Nanobody mutants against a Listeria booriae glycosyltransferase

The target was a glycosyltransferase family 2 protein from Listeria booriae, possibly a single domain of it: MENERISIIMPSYNSAKTIERAIQSVLAQTYQNLELLIIDDDSSDETCHIIQKIADERIRLIRLKQNGGSAVARNTGIEVATGRYIAFLDSDDRLASKKISMTARFHDCQ

The starting nanobody, numbered sequentially like the target, was: QVQLQESGGGLVQAGGSLRLSCAASGTIDSINQAGWYRQAPGKEREFVATIYRSGSTYYADSVKGRFTISRDNAKNTVYLQMNSLKPEDTAVYYCAVFIGTYTADLYWGQGTQVTVSS

In silico complex, binder last:
């Protein structure tokens, strides 16, 4: 349970103003065995550039070739997730520092 | 445009070994991350192994100690060495490759069948 990898899927679209703090809230989690899958829905602002500057191996940025909406982004993340559990976090949200450890049993999204 | 060519699948007896390859061709600046996934009949696709740019690896519990993922950056090729194969490893194996230094584009292979007979 405590060592099970969690995949956090973050759909992203034109989120330059919020994306960095959303990412940092995930990286600051007390639960360490996680990956952050940021699925960018073809942003036209600085969103991808901001993500690329954050040096953490747990972050994986996937850019979609065209804007497909949040459902396409979520499904893409699920397809490539490596974790036993999946959680979702919006690019404009923050995650409390212990939230992951309390919710590590999230069910898979279809 | 990038294309992936998977190879190395086939029929093998339990306890045997296979080595899968996934060669990327086309406009490739670098492979950021690569992985293998598999889908058995009637089941959902599941994660098998991944390798990062740093060389770090991560494996599903069901294959730890038996499977090894590796990469050859000069050939843009990713490998999966599968040892001590079991009938439960029977599946179509898919390569997934993330290409790009800063923005990683996702590419999937077409799949290669691995069949492990008892």
């Amino acid at each position: 349970m405590e060592n099970e990898r969690i995949s956090i899927i973050m759909p992203s679209y034109n989120s330059a103003k919020t994306i960095e703090r959303a990412i940092q809230s995930v990286l600051a989690q007390t639960y360490q065995n996680l990956e952050l899958l940021i699925i960018d829905d073809d942003s036209s602002d600085e969103t991808c550039h901001i993500i690329q500057k954050i040096a953490d191996e747990r972050i994986r940025l996937i850019r979609l070739k065209q804007n497909g909406g949040s459902a396409v982004a979520r499904n893409t993340g699920i397809e490539v997730a490596t974790g036993r559990y999946i959680a979702f976090l919006d690019s404009d949200d923050r995650l409390a520092s212990k939230k992951i450890s309390m919710t590590a049993r999230f069910h898979d999204c279809q | 445009q990038v294309q992936l060519q998977e190879s190395g699948g086939g029929l093998v007896q339990a306890g045997g070994s296979l080595r899968l390859s996934c060669a990327a061709s086309g406009t490739i600046d670098s492979i950021n991350q690569a992985g293998w996934y598999r889908q058995a009949p009637g089941k959902e696709r599941e994660f098998v192994a991944t390798i990062y740019r740093s060389g770090s690896t991560y494996y599903a519990d069901s294959v730890k100690g038996r499977f090894t993922i590796s990469r050859d950056n000069a050939k843009n090729t990713v490998y999966l060495q599968m040892n001590s194969l079991k009938p439960e490893d029977t599946a179509v194996y898919y390569c997934a490759v993330f290409i790009g230094t800063y923005t990683a584009d996702l590419y999937w292979g077409q799949g290669t069948q691995v069949t492990v007979s008892s």

All structures and binding outcomes here were computed, and none was measured.

With S54→N + T103→D + L106→F, the nanobody was predicted to bind less avidly than the starting design. The mutations put an amide in CDR2 and an acid and an aromatic ring in CDR3. Neither design could be placed reliably on the target, so no contacts explained the difference. The starting design remained the running best.

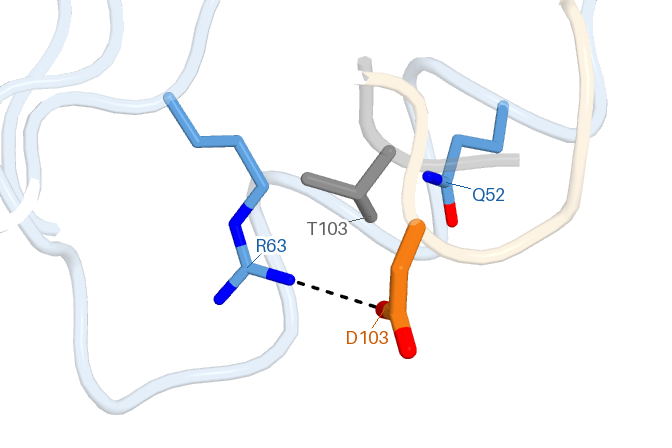
T103→D near target Q52 and R63, with the old side chain in gray, the new one in orange and target residues in blue. These views use one predicted model apiece and draw its polar contacts as dashes; some don't hold up in repeat predictions, and the text doesn't count them.

The A104→L + L106→P mutant was modelled as by far the stronger binder and became the running best. It had a well-defined pose, with both of these CDR3 residues against the target strand running from R60 to R63. Binder L104 lay against target R60 and formed a backbone-to-backbone hydrogen bond with target L61, while binder P106 rested on target I62. Leucine can cover the hydrocarbon stretch of an arginine, and proline offers a nonpolar ring while stiffening a loop. Both may have helped, but this mutant could not divide the credit.

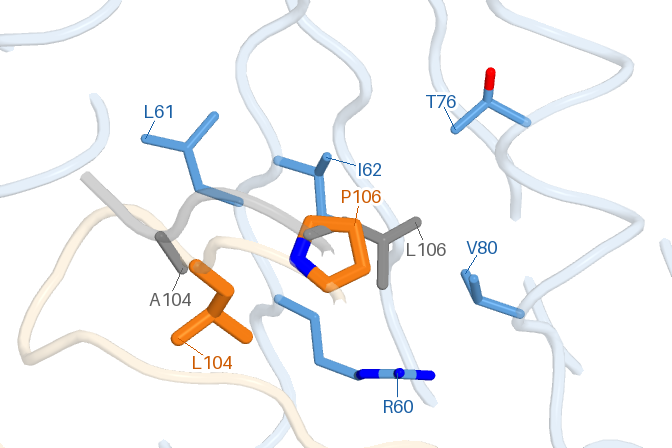
A104→L + L106→P beside target R60, L61, I62, T76 and V80.

For S54→F, the computed verdict was a large destabilization of binding. In the running best, this CDR2 serine hydrogen-bonded to target E57. Phenylalanine has no hydroxyl to offer a carboxylate and needs much more room, either of which could explain why the mutant had no dependable pose.

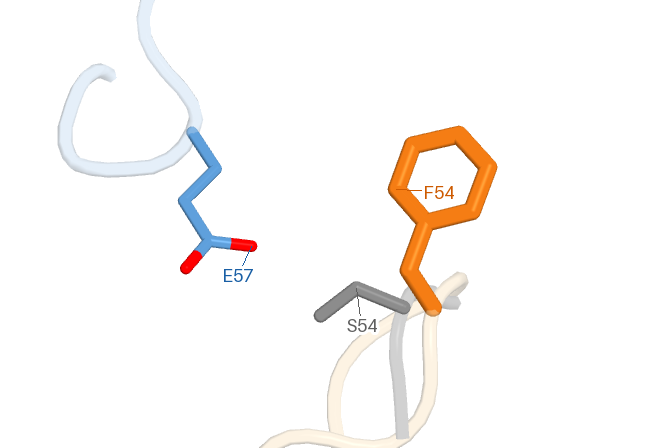
S54→F near target E57, with the mutant overlaid on the earlier pose.

The predicted affinity of Y58→W + T103→R + L104→N sank far below the running best, and its placement became uncertain. Binder Y58, in CDR2, had leaned on R5 in a target loop. Binder T103 had hydrogen-bonded to Q52 in a target helix and touched target R63. The mutations enlarged the first residue, brought a positive charge toward R63 and made position 104 polar, and any of these could have been responsible.

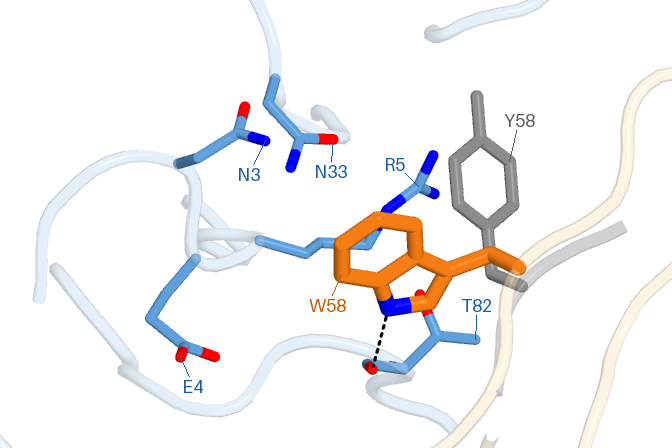
Y58→W among target N3, E4, R5, N33 and T82.

With Y52→D + Y58→R, the binder was expected to hold the target far less avidly. Both CDR2 tyrosines had engaged target R5, Y52 through a hydrogen bond and Y58 by lying against it. Aspartate can pair with arginine, but it is much shorter than tyrosine, and the new arginine risked repelling R5. No convincing pose emerged.

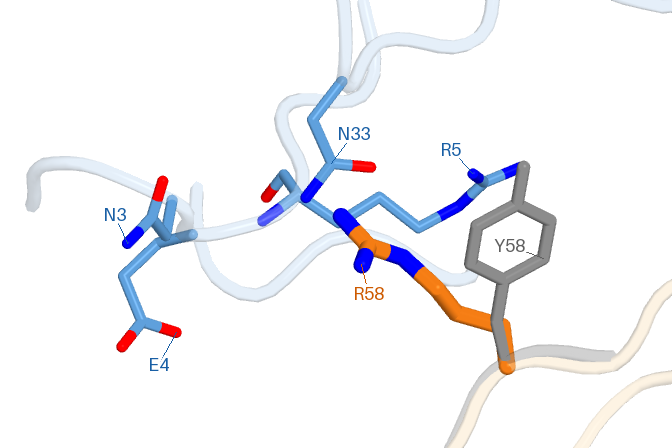
Y58→R superimposed on the earlier pose, near target N3, E4, R5 and N33.

The Y58→T + L104→Y mutant came out as a much weaker binder in the prediction, with no settled position on the target. It removed the ring next to target R5 and introduced a bulky one where leucine had met target R60. Lost coverage at one site and crowding at the other were both plausible.

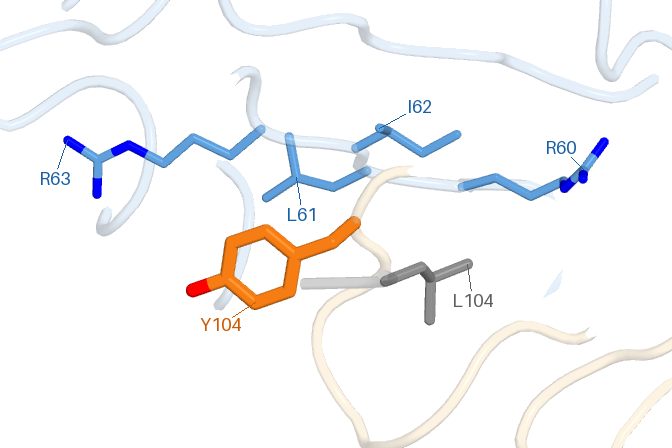
L104→Y set into the earlier pose, alongside target R60, L61, I62 and R63.

The reversion L104→A was computed to be destabilizing for binding. Alanine only grazed target I62, and the R60 contact and backbone bond to L61 that leucine had made were gone. Binder T103 also lost its bond to target Q52, while binder F98 came into contact with R60. This isolated a contribution from the leucine, which seemed to help seat CDR3 along the strand. The mutant still had a pose, unlike the starting design, suggesting that P106 contributed too.

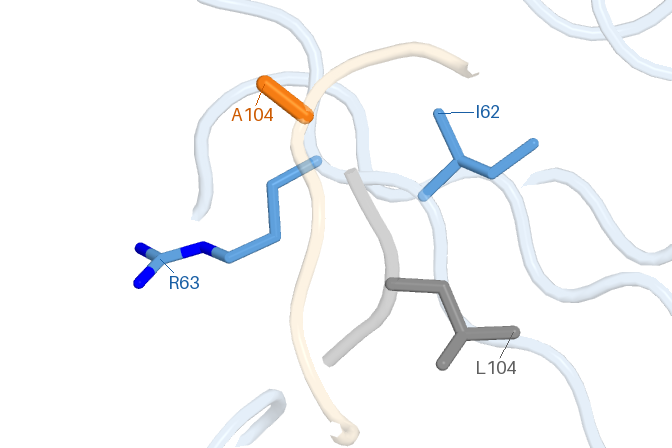
L104→A near target I62 and R63, with the old binder overlaid on the new pose.

The modelled affinity of Y52→R fell far below the running best. The tyrosine that had hydrogen-bonded to target R5 gave way to a residue of the same charge as R5, and the pose became unreliable. Repulsion was a possible cause, as was simply losing the tyrosine's shape and hydroxyl.

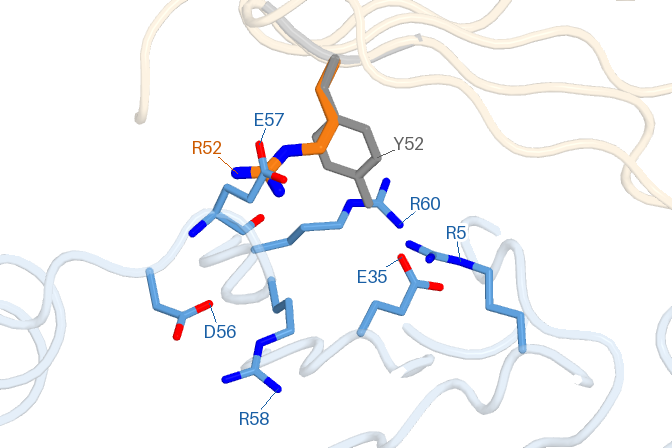
Y52→R shown in the earlier pose among target R5, E35, D56, E57, R58 and R60.

With S54→D + Y58→I + L104→I, predicted binding was far less avid, and the nanobody could not be located with any certainty. Aspartate put a negative charge where serine had bonded to target E57, and isoleucine replaced the ring against target R5. At 104, isoleucine kept the nonpolar character but moved the branch closer to the backbone that had paired with target L61. The three effects could not be separated.

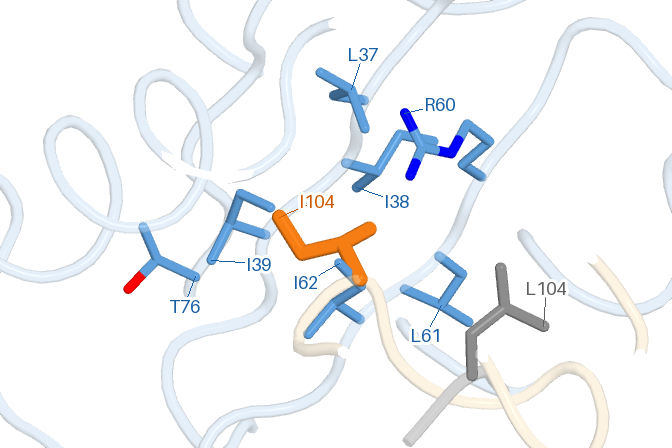
L104→I overlaid on the earlier pose, with target L37, I38, I39, R60, L61, I62 and T76.

The Q33→V + Y52→T + P106→S mutant was predicted to be much the weaker binder. Binder Q33, in CDR1, had both touched and hydrogen-bonded to target R60, and a valine side chain cannot make that bond. Threonine lacked tyrosine's reach toward target R5, and serine offered little nonpolar surface to target I62. With three contacts disturbed at once, no trustworthy pose remained.

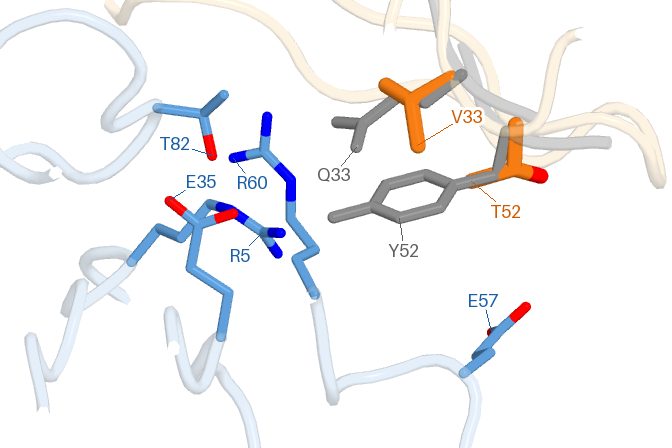
Q33→V + Y52→T placed in the earlier pose, near target R5, E35, E57, R60 and T82.

For T103→V, the computed verdict was stabilizing for binding, and the mutation joined L104 and P106 in the running best. Threonine had hydrogen-bonded to target Q52 and touched R63, whereas valine nestled against Q52 and L61. Binder Y58 also gained a hydrogen bond to the backbone of target R5. Valine is nearly threonine's shape, with a methyl in place of the hydroxyl, so nonpolar contact between helix and strand appeared to be worth more here than the bond to Q52.

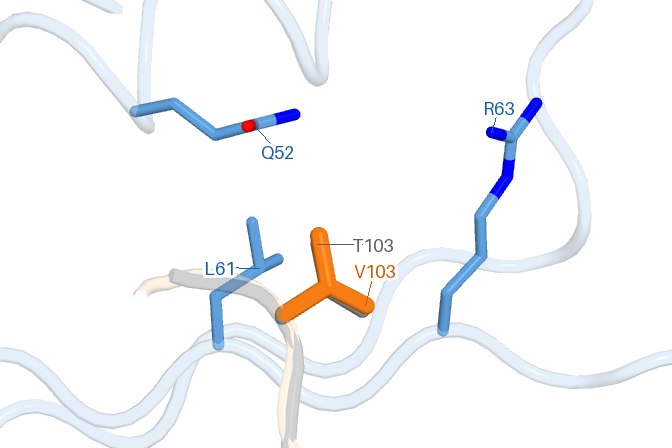
T103→V with target Q52, L61 and R63.

The expected affinity of N32→T + Y52→E + F98→L dropped far below the running best. Binder N32, in CDR1, had made no consistent target contact, but Y52 had bonded to target R5, and F98, in CDR3, had rested on V80 in a target helix. Glutamate offered R5 an opposite charge, yet this combination yielded no clear pose.

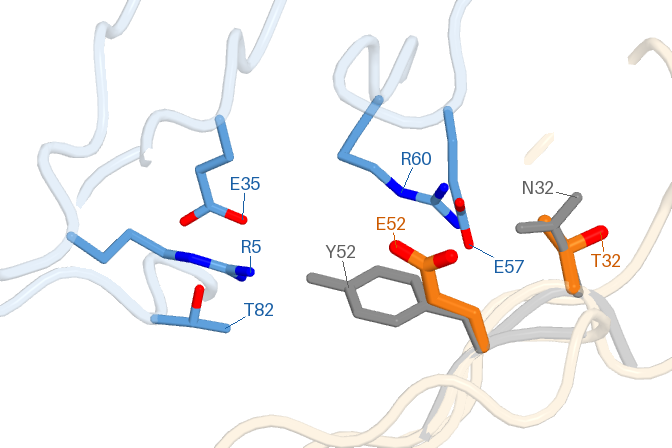
Y52→E + N32→T superimposed on the earlier pose, with target R5, E35, E57, R60 and T82.

With N32→R + Q33→H + P106→L, the nanobody was modelled as binding far less avidly, and its placement was again unresolved. The CDR1 mutations added a positive charge and replaced the glutamine that had bonded to target R60. Leucine at 106 remained nonpolar enough for target I62 but gave up proline's restraint on the loop. No one mutation could be blamed.

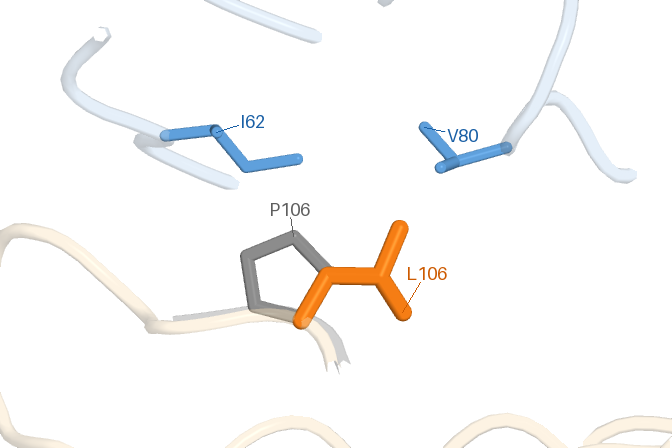
P106→L in the earlier pose, next to target I62 and V80.

The single mutant F98→L was a far weaker binder by prediction and lacked a reliable pose. Phenylalanine had lain against target V80, and leucine is smaller and not flat. In this CDR3 sequence, the ring may have been needed to fill that space or to support the loop.

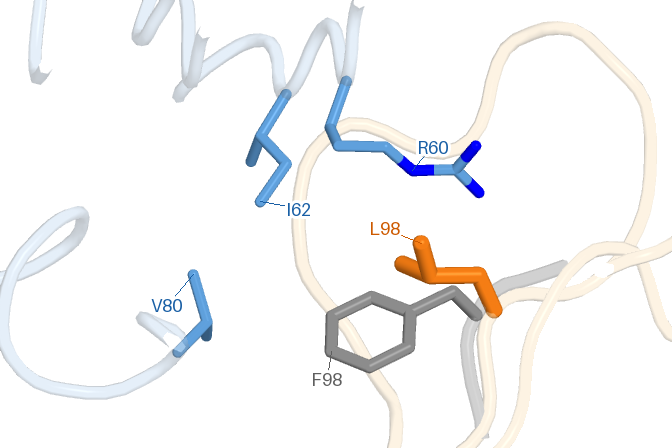
F98→L overlaid on the earlier pose, near target R60, I62 and V80.

For L104→T, the prediction was strongly destabilizing for binding. Threonine kept both the contact with target R60 and the backbone pairing with L61, and it added a further hydrogen bond to the L61 backbone. Binder R45 gained a salt bridge to target E79 and binder F98 reached R60, while binder Y58 lost its bond to the R5 backbone. These contacts did not account for so large a loss, though together with the alanine result it suggested a need for leucine's nonpolar bulk.

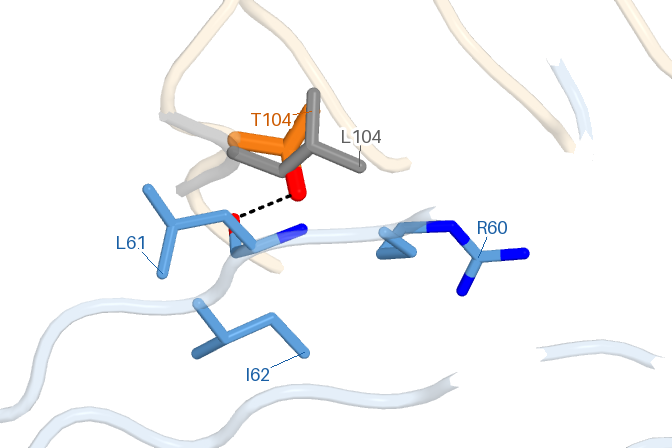
L104→T against target R60, L61 and I62.

The computed affinity of Y52→Q + Y58→N sank far below the running best. Binder Y52 had bonded to target R5, while Y58 had bonded to the R5 backbone and touched both R5 and T82. The amides could still form hydrogen bonds in principle, but no firm pose was found, suggesting that the size and rigidity of one or both rings mattered.

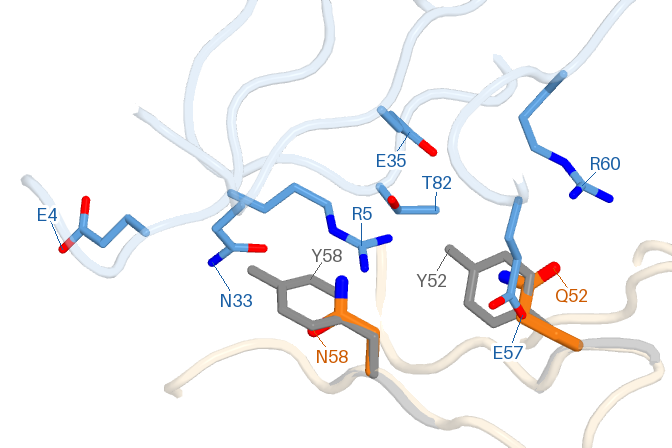
Y52→Q + Y58→N set into the earlier pose, among target E4, R5, N33, E35, E57, R60 and T82.

With R53→L + F98→L + Y102→G, the binder was predicted to hold the target more avidly, and all three mutations were carried forward. Position 53, in CDR2, made no lasting target contact before or after. Binder L98 only brushed target I62 and V80, where phenylalanine had sat against V80. In CDR3, G102 skimmed target Q52 and L61, where tyrosine had leaned on Q52. Binder Q33 also stopped lying against target R60, though its hydrogen bond remained. These lighter contacts did not explain the gain. Since F98→L alone had been very unfavorable, its effect evidently depended on one or both companions, perhaps because glycine let the loop settle differently.

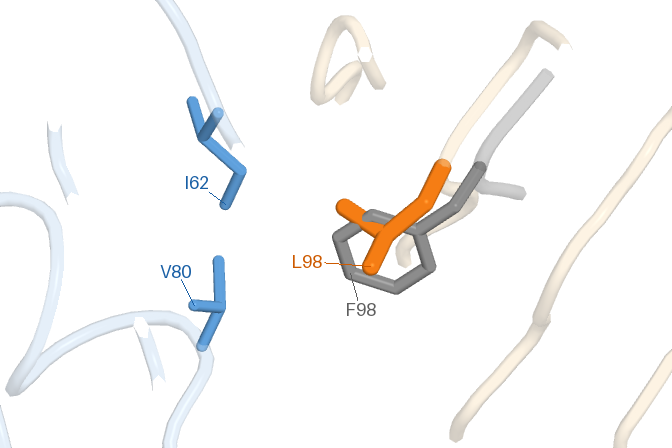
F98→L beside target I62 and V80.

That mutant was the best overall, with a confidently modelled interface and far better predicted binding than the start. It carried R53→L + F98→L + Y102→G + T103→V + A104→L + L106→P, giving the sequence: QVQLQESGGGLVQAGGSLRLSCAASGTIDSINQAGWYRQAPGKEREFVATIYLSGSTYYADSVKGRFTISRDNAKNTVYLQMNSLKPEDTAVYYCAVLIGTGVLDPYWGQGTQVTVSS

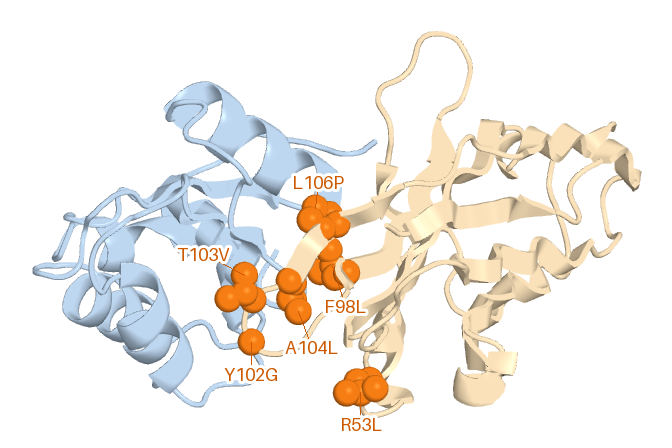
The whole final complex, with the target in pale blue, the binder in pale orange and side chains that differ from the start as orange spheres.

The predictions favored a nonpolar CDR3 laid along the target's R60 to R63 strand. That meant valine at binder 103 against target Q52, L61 and R63, leucine at 104 against R60 with its backbone paired to L61, and proline at 106 on I62. They also favored keeping binder Y52 and Y58 at target R5, since every mutant that replaced either fared much worse, although only Y52→R was tested alone. In the final model, the amides of binder N32 and Q33 hydrogen-bonded to target R60. Binder Y37 met target V80, W108 met E79, and F47 and T50 met T82, but those binder positions were never varied. Nor was binder D61, which sat close to the like charge of target E4.

The predictions argued against alanine or threonine at binder 104, arginine at 52 and phenylalanine at 54. Leucine at 98 was favored only in the company of L53 and G102. Extra hydrogen bonds were a poor guide along the target strand, where nonpolar side chains of the appropriate size gave the better predicted binding.